Reading a Nanobody Interface on a Clp R Domain

The target is a Clp R domain-containing protein from the FCB group of bacteria, and the sequence shown may be only one domain of it. Clp R domains are typically found in proteins of the Clp family, which help manage other proteins in the cell. The binder is a nanobody, a single antibody domain that reaches its target mainly through three loops, CDR1, CDR2 and CDR3. Residues are numbered sequentially along each chain as shown.

Target sequence: MSLSEKSKALKGVAVAEARRLGHRYVGTEHLLLAVCLADDTRVRNALLSLDLDPDDLRSQVDAFLISSTKLESNEVIPVSPRALKALDNAALEAEEADAGKAEPEHVLLALMQDGEGVASRVLEVFGIDYASIRTALRGSG

Starting binder sequence: DVQLVESGGGLVQPGGSLRLSCAASESISSIRSLAWYRQGPGEQRELVAVILLDGRTYYADSVKGRFTISRDNAKNMVYLLMSNLRPEDTAVYYCNRPARRPWGQGTQVTVSS

The predicted pose of the binder on its target:
């Protein structure tokens, strides 16, 4: 598993988001929130090319998730098998693109490729699929 | 830029029905997702209903079973049929593509006896 420092930081952000929302494991939805919060230039430009406002997207993804009492800072929040697989697939996306370590755009692609995860189903509501993101990332200035 | 203009709001009694309309300035037949939002006094704007190009729909829990979103691609229209209205449904209703700007002026719905 070969993740860039920016992509490694996404796990920490996803844990923080799961804790904030009172969720006892990190799912693909928390990785998605982390990608939005990272405000990575390539991801931002891709979303803008699809006429998506990145700040509004983050807010609406957050609103789709049920929240409860924030978890204590000392609670360990494990990453779910599906989210771990998404991170592994992000490394594969980077390798197939001859890009070296996985960057946030590869994490986003992996989240969409799964098709069955919460992240992909939430993005479907916004009219976004794997093909549209992949095209936007490759053709976006 | 597609422009979306809301209409059909008004004053209605609790338990009543109302149909909101959203007219698009351009064809919507390739727009994958269209939605209705609402914003009550002093509240944040919230997602009410979504309709995808393939016909799938999603609804906020507060309106499930009472509201129906539909789209007519031939007429470039999106609709929200609201039934069994409650005072808490009072809001300005907006039509938009999810997570996109700008927002239209909206249409006021007031549920009051």
């Amino acid at each position: 598993m070969s993740l860039s420092e920016k992509s490694k930081a996404l796990k920490g952000v996803a844990v923080a988001e799961a804790r904030r929302l009172g969720h006892r494991y990190v799912g693909t939805e928390h990785l998605l929130l982390a990608v939005c919060l990272a405000d990575d230039t390539r991801v931002r430009n891709a979303l803008l090319s699809l006429d998506l406002d990145p700040d509004d997207l983050r807010s609406q993804v957050d609103a789709f998730l049920i929240s409860s009492t924030k978890l204590e800072s000392n609670e360990v929040i494990p990453v779910s098998p599906r989210a771990l697989k998404a991170l592994d697939n992000a490394a594969l996306e980077a390798e197939e693109a001859d890009a070296g370590k996985a960057e946030p755009e590869h994490v986003l692609l992996a989240l969409m490729q799964d098709g069955e995860g919460v992240a992909s189903r939430v993005l479907e509501v916004f009219g976004i699929d794997y093909a549209s993101i992949r095209t936007a990332l490759r053709g976006s200035g | 830029d597609v422009q979306l203009v809301e209409s059909g709001g008004g004053l209605v009694q609790p338990g009543g029905s109302l149909r909101l309309s959203c007219a698009a300035s351009e064809s919507i037949s390739s727009i994958r997702s269209l939605a209705w939002y609402r914003q009550g006094p002093g509240e944040q704007r919230e997602l009410v209903a979504v309709i995808l190009l393939d016909g799938r729909t999603y609804y906020a829990d507060s309106v499930k079973g009472r509201f129906t979103i539909s789209r007519d691609n031939a007429k470039n229209m999106v609709y929200l049929l609201m039934s069994n209205l409650r005072p808490e449904d009072t809001a300005v209703y907006y039509c938009n593509r999810p997570a996109r700007r700008p927002w239209g002026q909206g249409t006021q719905v007031t549920v009051s006896s």

The site on the target combines grease and acid. L48, L50, L52, L57, F64, V125, F126 and I128 offer hydrophobic surface, while D51, D53, D56 and E124 bring negative charge. Q60 adds a polar group, and G127 leaves a spot with no side chain. In the starting design, CDR1 and CDR2 lie near E124, V125 and G127, and CDR3 reaches F126 and the stretch from L50 to L57.

All structures and outcomes here are computed, not measured, and no experiment has confirmed them. Each mutant is compared with the baseline, meaning the best design so far, and replaces it only if it is predicted to do better.

What verdict would you give Y58L for binding the target? In the baseline, Y58 in CDR2 packs against the target's V125.

Favourable; predicted binding goes up, and L58 joins the baseline. The new side chain only grazes V125, while A99 in CDR3 now also meets F126. Leucine is smaller than tyrosine and has no hydroxyl, which may suit this greasy neighbourhood, though the thinner contact at 58 does not itself explain the gain.

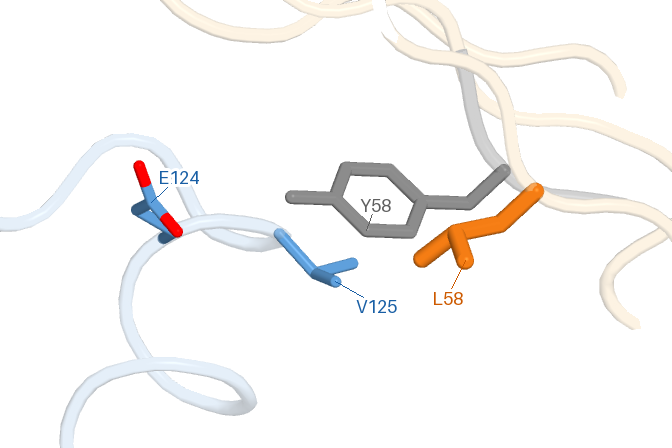
Close-up of Y58L, with the old side chain in gray, the new one in orange and the target's E124 and V125 in blue. In every panel, a dashed line is a polar contact in that particular model; the text goes by what most predictions agree on, which may be fewer bonds.

Would the L52V variant be a stronger or a weaker candidate for binding the target? L52, also in CDR2, packs against the target's E124.

Weaker, it seems, and by a large predicted margin; L52 stays. The mutant has no dependable placement on the target, so there are no new contacts to read. Valine is shorter than leucine, and one plausible reason is that it reaches less far towards the target.

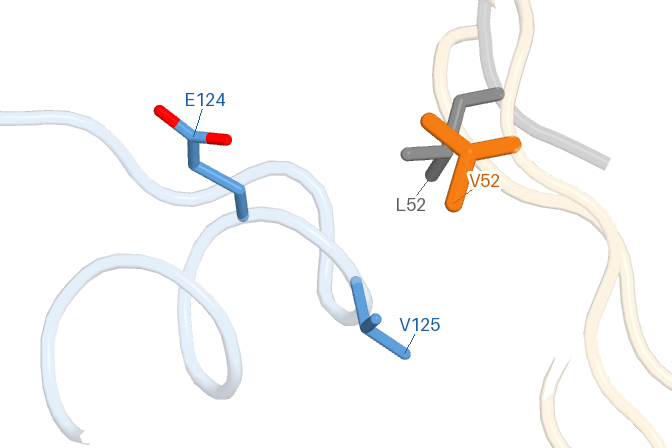
Close-up of L52V, with the target's E124 and V125.

I hope you don't mind my asking, but does V50M reduce how well the binder holds onto the target? V50 in CDR2 packs against V125.

Yes, the predicted hold is reduced, and the baseline keeps V50. M50 touches both F64 and V125, and S33 and L52 also meet V125. Yet two salt bridges vanish: R32 with D129, and R97 with D51. Perhaps the added greasy contact does not repay the lost charge pairs.

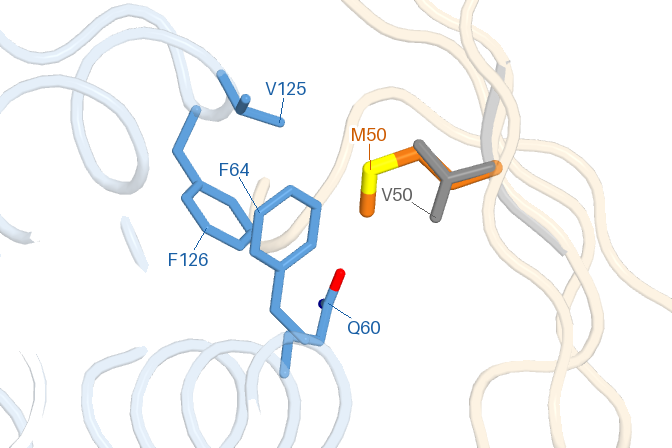
Close-up of V50M, the old binder laid onto the new pose, with the target's Q60, F64, V125 and F126.

When you have a moment, I would like to know how the R32Q/L58F/A99V/R100H variant compares with the running best in its affinity for the target. R32 in CDR1 packs on G127 and pairs with D129; L58 grazes V125. In CDR3, A99 shares a backbone hydrogen bond with D53 and packs on L57 and F126, while R100 packs on D51 and L52 and its side chain hydrogen-bonds to the backbone of F126.

It is predicted to outperform the reference, and all four substitutions carry forward. Q32 keeps G127 but not the salt bridge, and F58 packs on V125. V99 keeps the D53 backbone bond and touches L52, D53, L57 and F126; H100 rests on L52. L52 of the binder now meets V125, while R97 loses its salt bridge with D51. Fuller hydrophobic contact may outweigh the lost charge pairs, but the four changes cannot be credited separately.

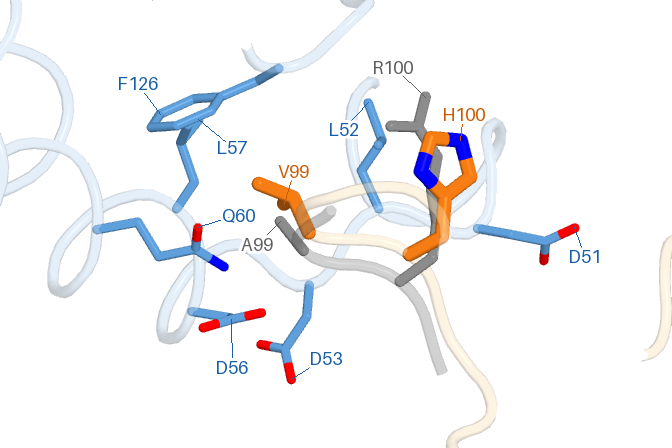
Close-up of A99V and R100H, with the target's D51, L52, D53, D56, L57, Q60 and F126.

Explain whether the S33H variant gains or loses affinity for the target compared with the running best. The side chain of S33, in CDR1, hydrogen-bonds to the backbone of V125.

It loses affinity, and heavily, by prediction; S33 stays. No trustworthy arrangement emerges for H33. Histidine is much bulkier than serine, and there may be little room for it here.

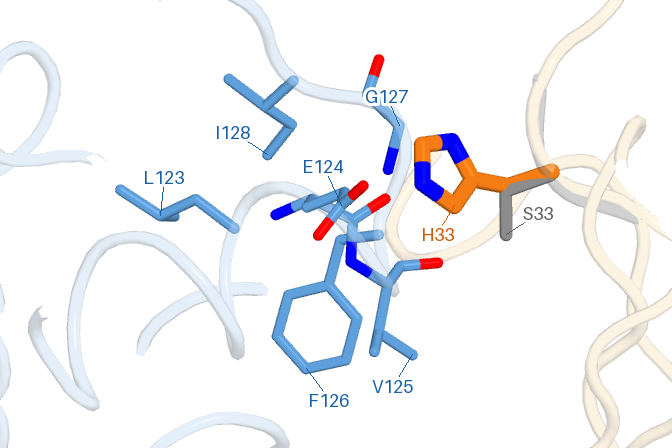
Close-up of S33H, the variant laid onto the earlier design's pose, with the target's L123, E124, V125, F126, G127 and I128.

What verdict would you give P98Y for binding the target? P98 in CDR3 packs against F126.

Unfavourable; predicted binding falls steeply, and P98 is kept. An aromatic ring might look like a good partner for F126, but the modelled complex is too uncertain to show one. Tyrosine is larger and lacks proline's rigid backbone, so the loop may no longer hold its shape.

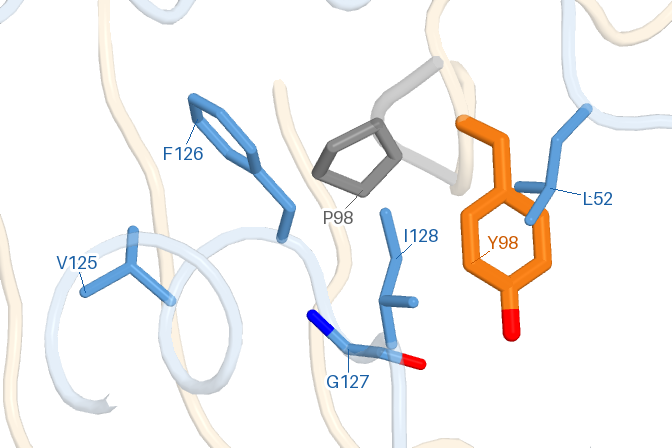
Close-up of P98Y, the variant laid onto the earlier design's pose, with the target's L52, V125, F126, G127 and I128.

Would the S33N/R56K/F58D/V99I variant be a stronger or a weaker candidate for binding the target? S33 bonds to the backbone of V125, R56 in CDR2 forms a salt bridge with E124, F58 packs on V125, and V99 packs on L52, D53, L57 and F126 while sharing its backbone bond with D53.

Much weaker, it seems from the prediction, and none of the four is adopted. The binder's position is unresolved, so no contacts can be compared. D58 would swap an aromatic ring for a negative charge in a greasy, partly acidic area, a likely handicap, but the blame cannot be divided.

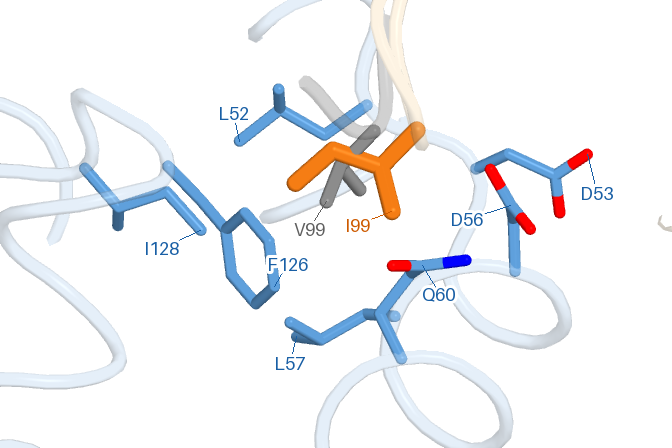
Close-up of V99I, with the target's L52, D53, D56, L57, Q60, F126 and I128.

I hope you don't mind my asking, but does S33D reduce how well the binder holds onto the target? S33 still makes its side-chain hydrogen bond to the backbone of V125.

Yes, the predicted hold is greatly reduced, and serine remains. Again the model offers no firm pose. Aspartate is larger than serine and negatively charged, and with E124 next to V125 the charge may be unwelcome.

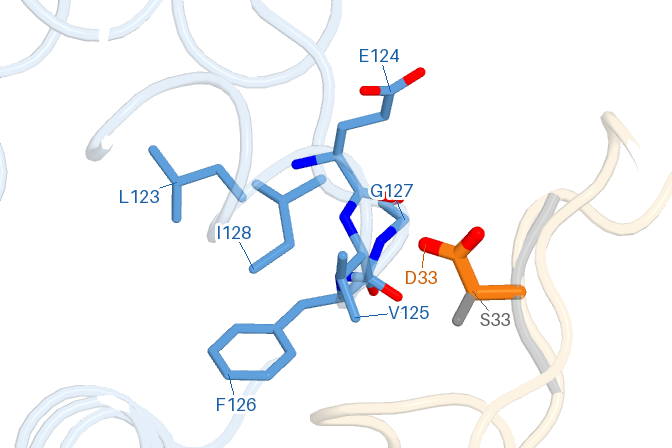
Close-up of S33D, the variant laid onto the earlier design's pose, with the target's L123, E124, V125, F126, G127 and I128.

When you have a moment, I would like to know how the S33E/V50P/R56K/P98E variant compares with the running best in its affinity for the target. S33 bonds to the backbone of V125, V50 packs on V125, R56 pairs with E124, and P98 packs on F126.

It falls far short of the reference in the prediction, and the baseline is unchanged. No interface can be read with confidence. Two new glutamates facing an acidic site may well repel it, though four changes at once leave each one's share unknown.

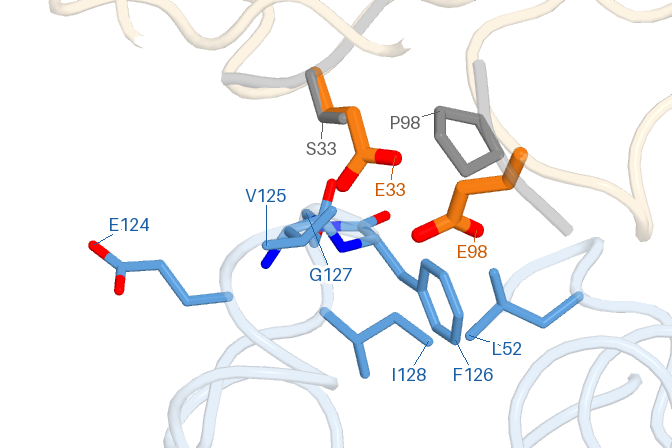
Close-up of S33E and P98E, the variant laid onto the earlier design's pose, with the target's L52, E124, V125, F126, G127 and I128.

Explain whether the P98M variant gains or loses affinity for the target compared with the running best. P98 packs on F126.

It loses a great deal of predicted affinity, so proline stays. Here the contacts are visible: M98 touches Q60 as well as F126, and V99 also reaches Q60. In CDR2, however, V50 and F58 both lose V125, and R56 loses its salt bridge with E124. Flexible methionine may let the loop shift, costing contacts elsewhere.

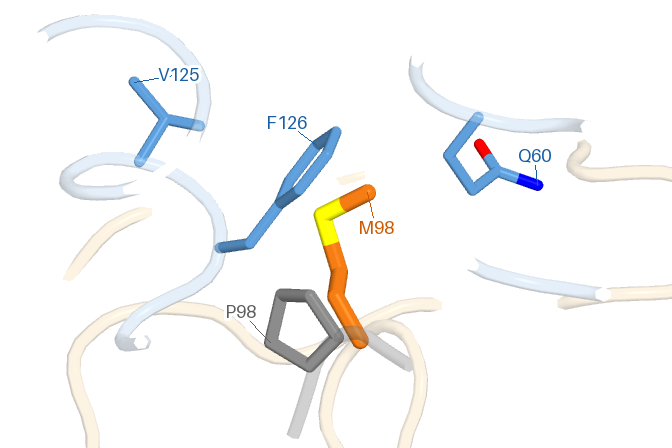
Close-up of P98M, with the target's Q60, V125 and F126.

What verdict would you give Q32R/S33N/F58I/V99L for binding the target? Q32 packs on G127, S33 bonds to the backbone of V125, F58 packs on V125, and V99 packs on L52, D53, L57 and F126 alongside its backbone bond to D53.

Unfavourable; predicted binding goes down sharply, and nothing is carried forward. The mutant yields no reliable contacts. Every new side chain except I58 is larger than the one it replaces, so crowding is possible, but the group cannot be untangled.

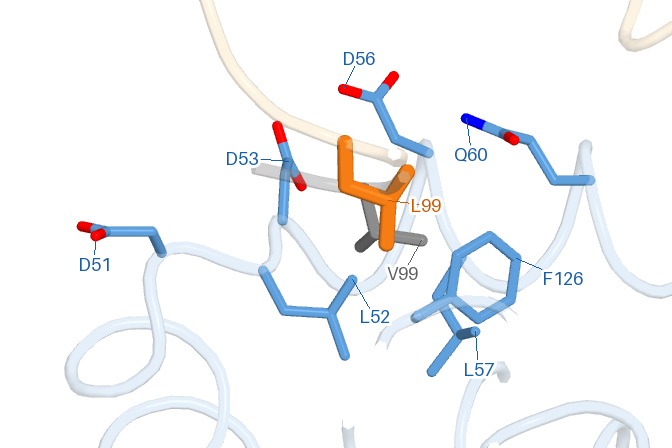
Close-up of V99L, with the target's D51, L52, D53, D56, L57, Q60 and F126.

Would the V50L/L52K/V99D/H100Y variant be a stronger or a weaker candidate for binding the target? V50 and L52 both pack on V125, V99 makes its CDR3 contacts and the backbone bond to D53, and H100 packs on the target's L52.

Far weaker, it seems from the prediction, and the baseline stands. No settled pose is found. D99 would put a negative charge near the target's D53, and K52 a charge where leucine met V125; either could hurt, but neither is tested alone.

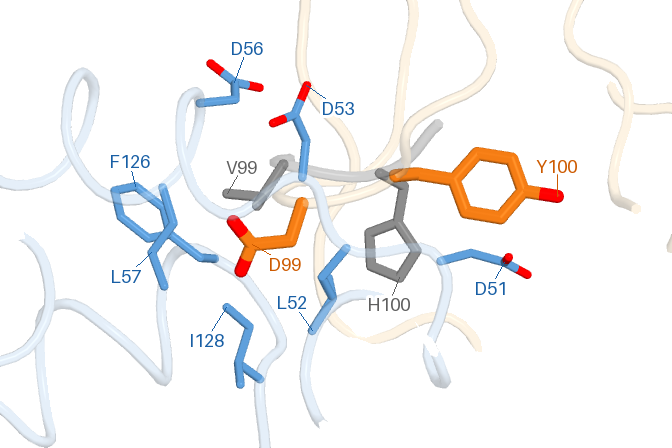
Close-up of V99D and H100Y, the variant laid onto the earlier design's pose, with the target's D51, L52, D53, D56, L57, F126 and I128.

I hope you don't mind my asking, but does V50M reduce how well the binder holds onto the target? This substitution returns on a changed baseline, where V50 packs on V125 and the salt bridges of residues 32 and 97 are already gone.

No, the predicted hold becomes firmer, and M50 joins the baseline. M50 packs on F126, F58 moves from V125 to F64, and V99 gains Q60 and I128 while leaving D53. R56 loses its salt bridge with E124. Methionine's longer, greasy side chain may suit this surface better now that fewer charge pairs are at stake.

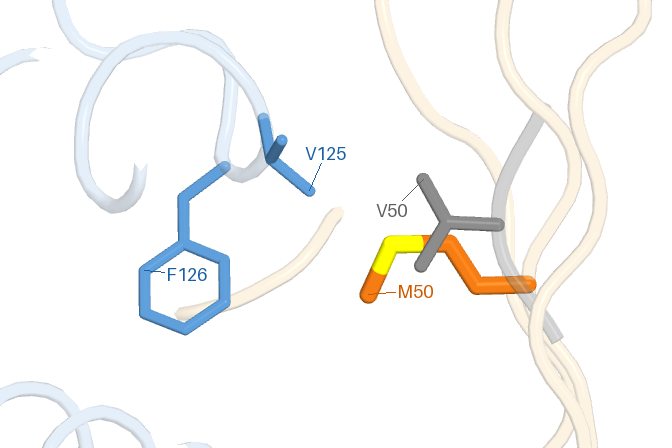
Close-up of V50M, with the target's V125 and F126.

When you have a moment, I would like to know how the P98N variant compares with the running best in its affinity for the target. P98 still packs on F126.

It falls well short of the reference, by prediction, and P98 stays. The model cannot place the mutant securely. Asparagine is polar and lacks proline's rigidity, a poor exchange beside a phenylalanine.

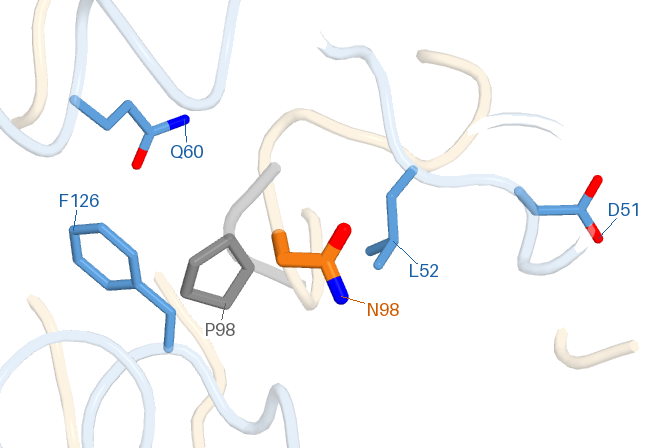
Close-up of P98N, the variant laid onto the earlier design's pose, with the target's D51, L52, Q60 and F126.

Explain whether the V99L variant gains or loses affinity for the target compared with the running best. V99 packs on L52, L57, Q60, F126 and I128, and shares a backbone hydrogen bond with D53.

It loses affinity, with a large predicted drop, so valine remains. Yet L99 keeps the backbone bond and most of the packing, giving up L52 and gaining D56. These contacts do not account for so large a fall; leucine's extra bulk may strain a close fit.

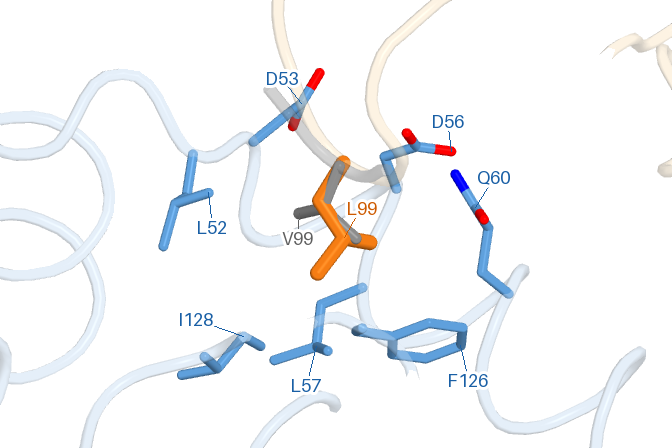
Close-up of V99L, with the target's L52, D53, D56, L57, Q60, F126 and I128.

What verdict would you give S33R/L52A/V99L/R101N for binding the target? S33 bonds to the backbone of V125, L52 packs on V125, V99 has the contacts just described, and R101 in CDR3 packs on D51 and shares a backbone hydrogen bond with it.

Unfavourable; predicted binding drops severely, and the baseline holds. No contacts can be trusted. V99L is already costly alone, and A52 offers less greasy surface than leucine, but the other shares remain unknown.

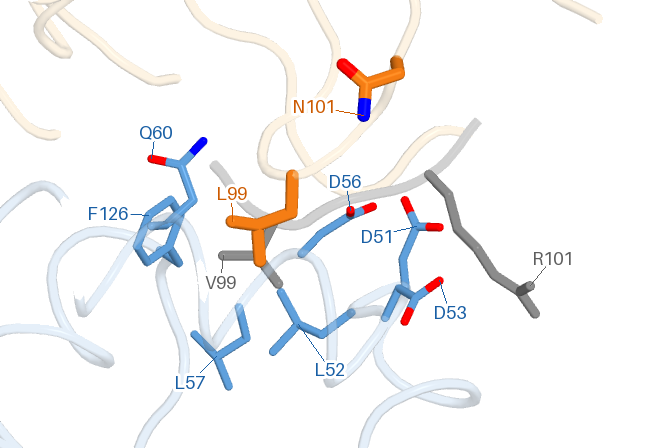
Close-up of V99L and R101N, with the target's D51, L52, D53, D56, L57, Q60 and F126.

Would the L34M variant be a stronger or a weaker candidate for binding the target? L34 in CDR1 has no steady contact with the target.

Neither; it seems about equivalent in the prediction, and the baseline keeps L34. M34 makes no steady contact either, so swapping one greasy side chain for another here probably changes little at the interface.

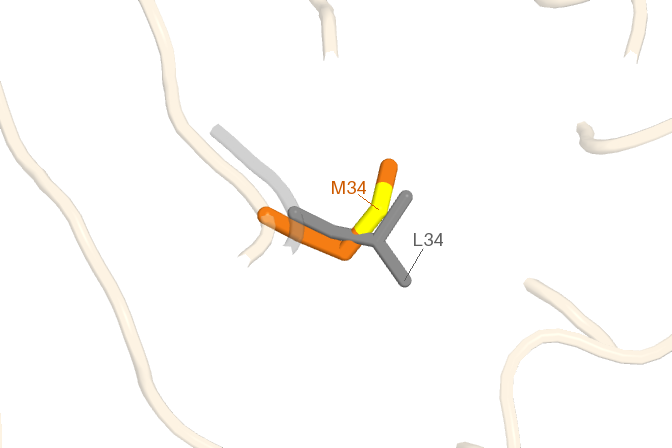
Close-up of L34M, with no target residue close enough to be drawn.

The best design is therefore the baseline that followed the second V50M. It differs from the start by R32Q, V50M, Y58F, A99V and R100H, and is predicted to bind far better than the start.

Final binder sequence: DVQLVESGGGLVQPGGSLRLSCAASESISSIQSLAWYRQGPGEQRELVAMILLDGRTFYADSVKGRFTISRDNAKNMVYLLMSNLRPEDTAVYYCNRPVHRPWGQGTQVTVSS

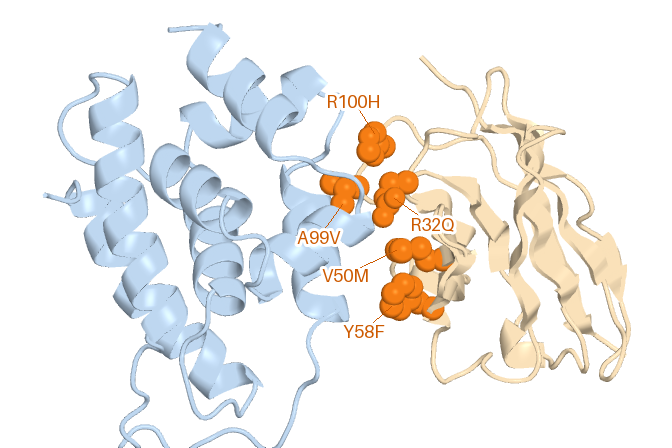
The whole final complex, with the target in pale blue, the binder in pale orange and the side chains that differ from the start as orange spheres.

What does this target want from a binder? The predictions favor a compact, mostly greasy interface. At 33, keep serine: histidine and aspartate each fail alone, and every group replacing it fails too. At 98, keep proline, since tyrosine, methionine and asparagine all cost heavily. At 99, valine suits the pocket around L57 and F126, and leucine alone is too much. At 52, leucine is favored over valine. At 58, a hydrophobic side chain looks best; leucine improves on tyrosine, while phenylalanine arrives in a successful group. At 50, methionine helps only in the later baseline, so context matters. Q32 and H100 also belong to that successful group, and their separate worth is untested. Y37 and R101 add polar contacts with Q60 and D51. Avoid bulk at 33 and be wary of new negative charge near D51, D53 and E124; the binder's own D1 already sits close to D51, a possible weak spot.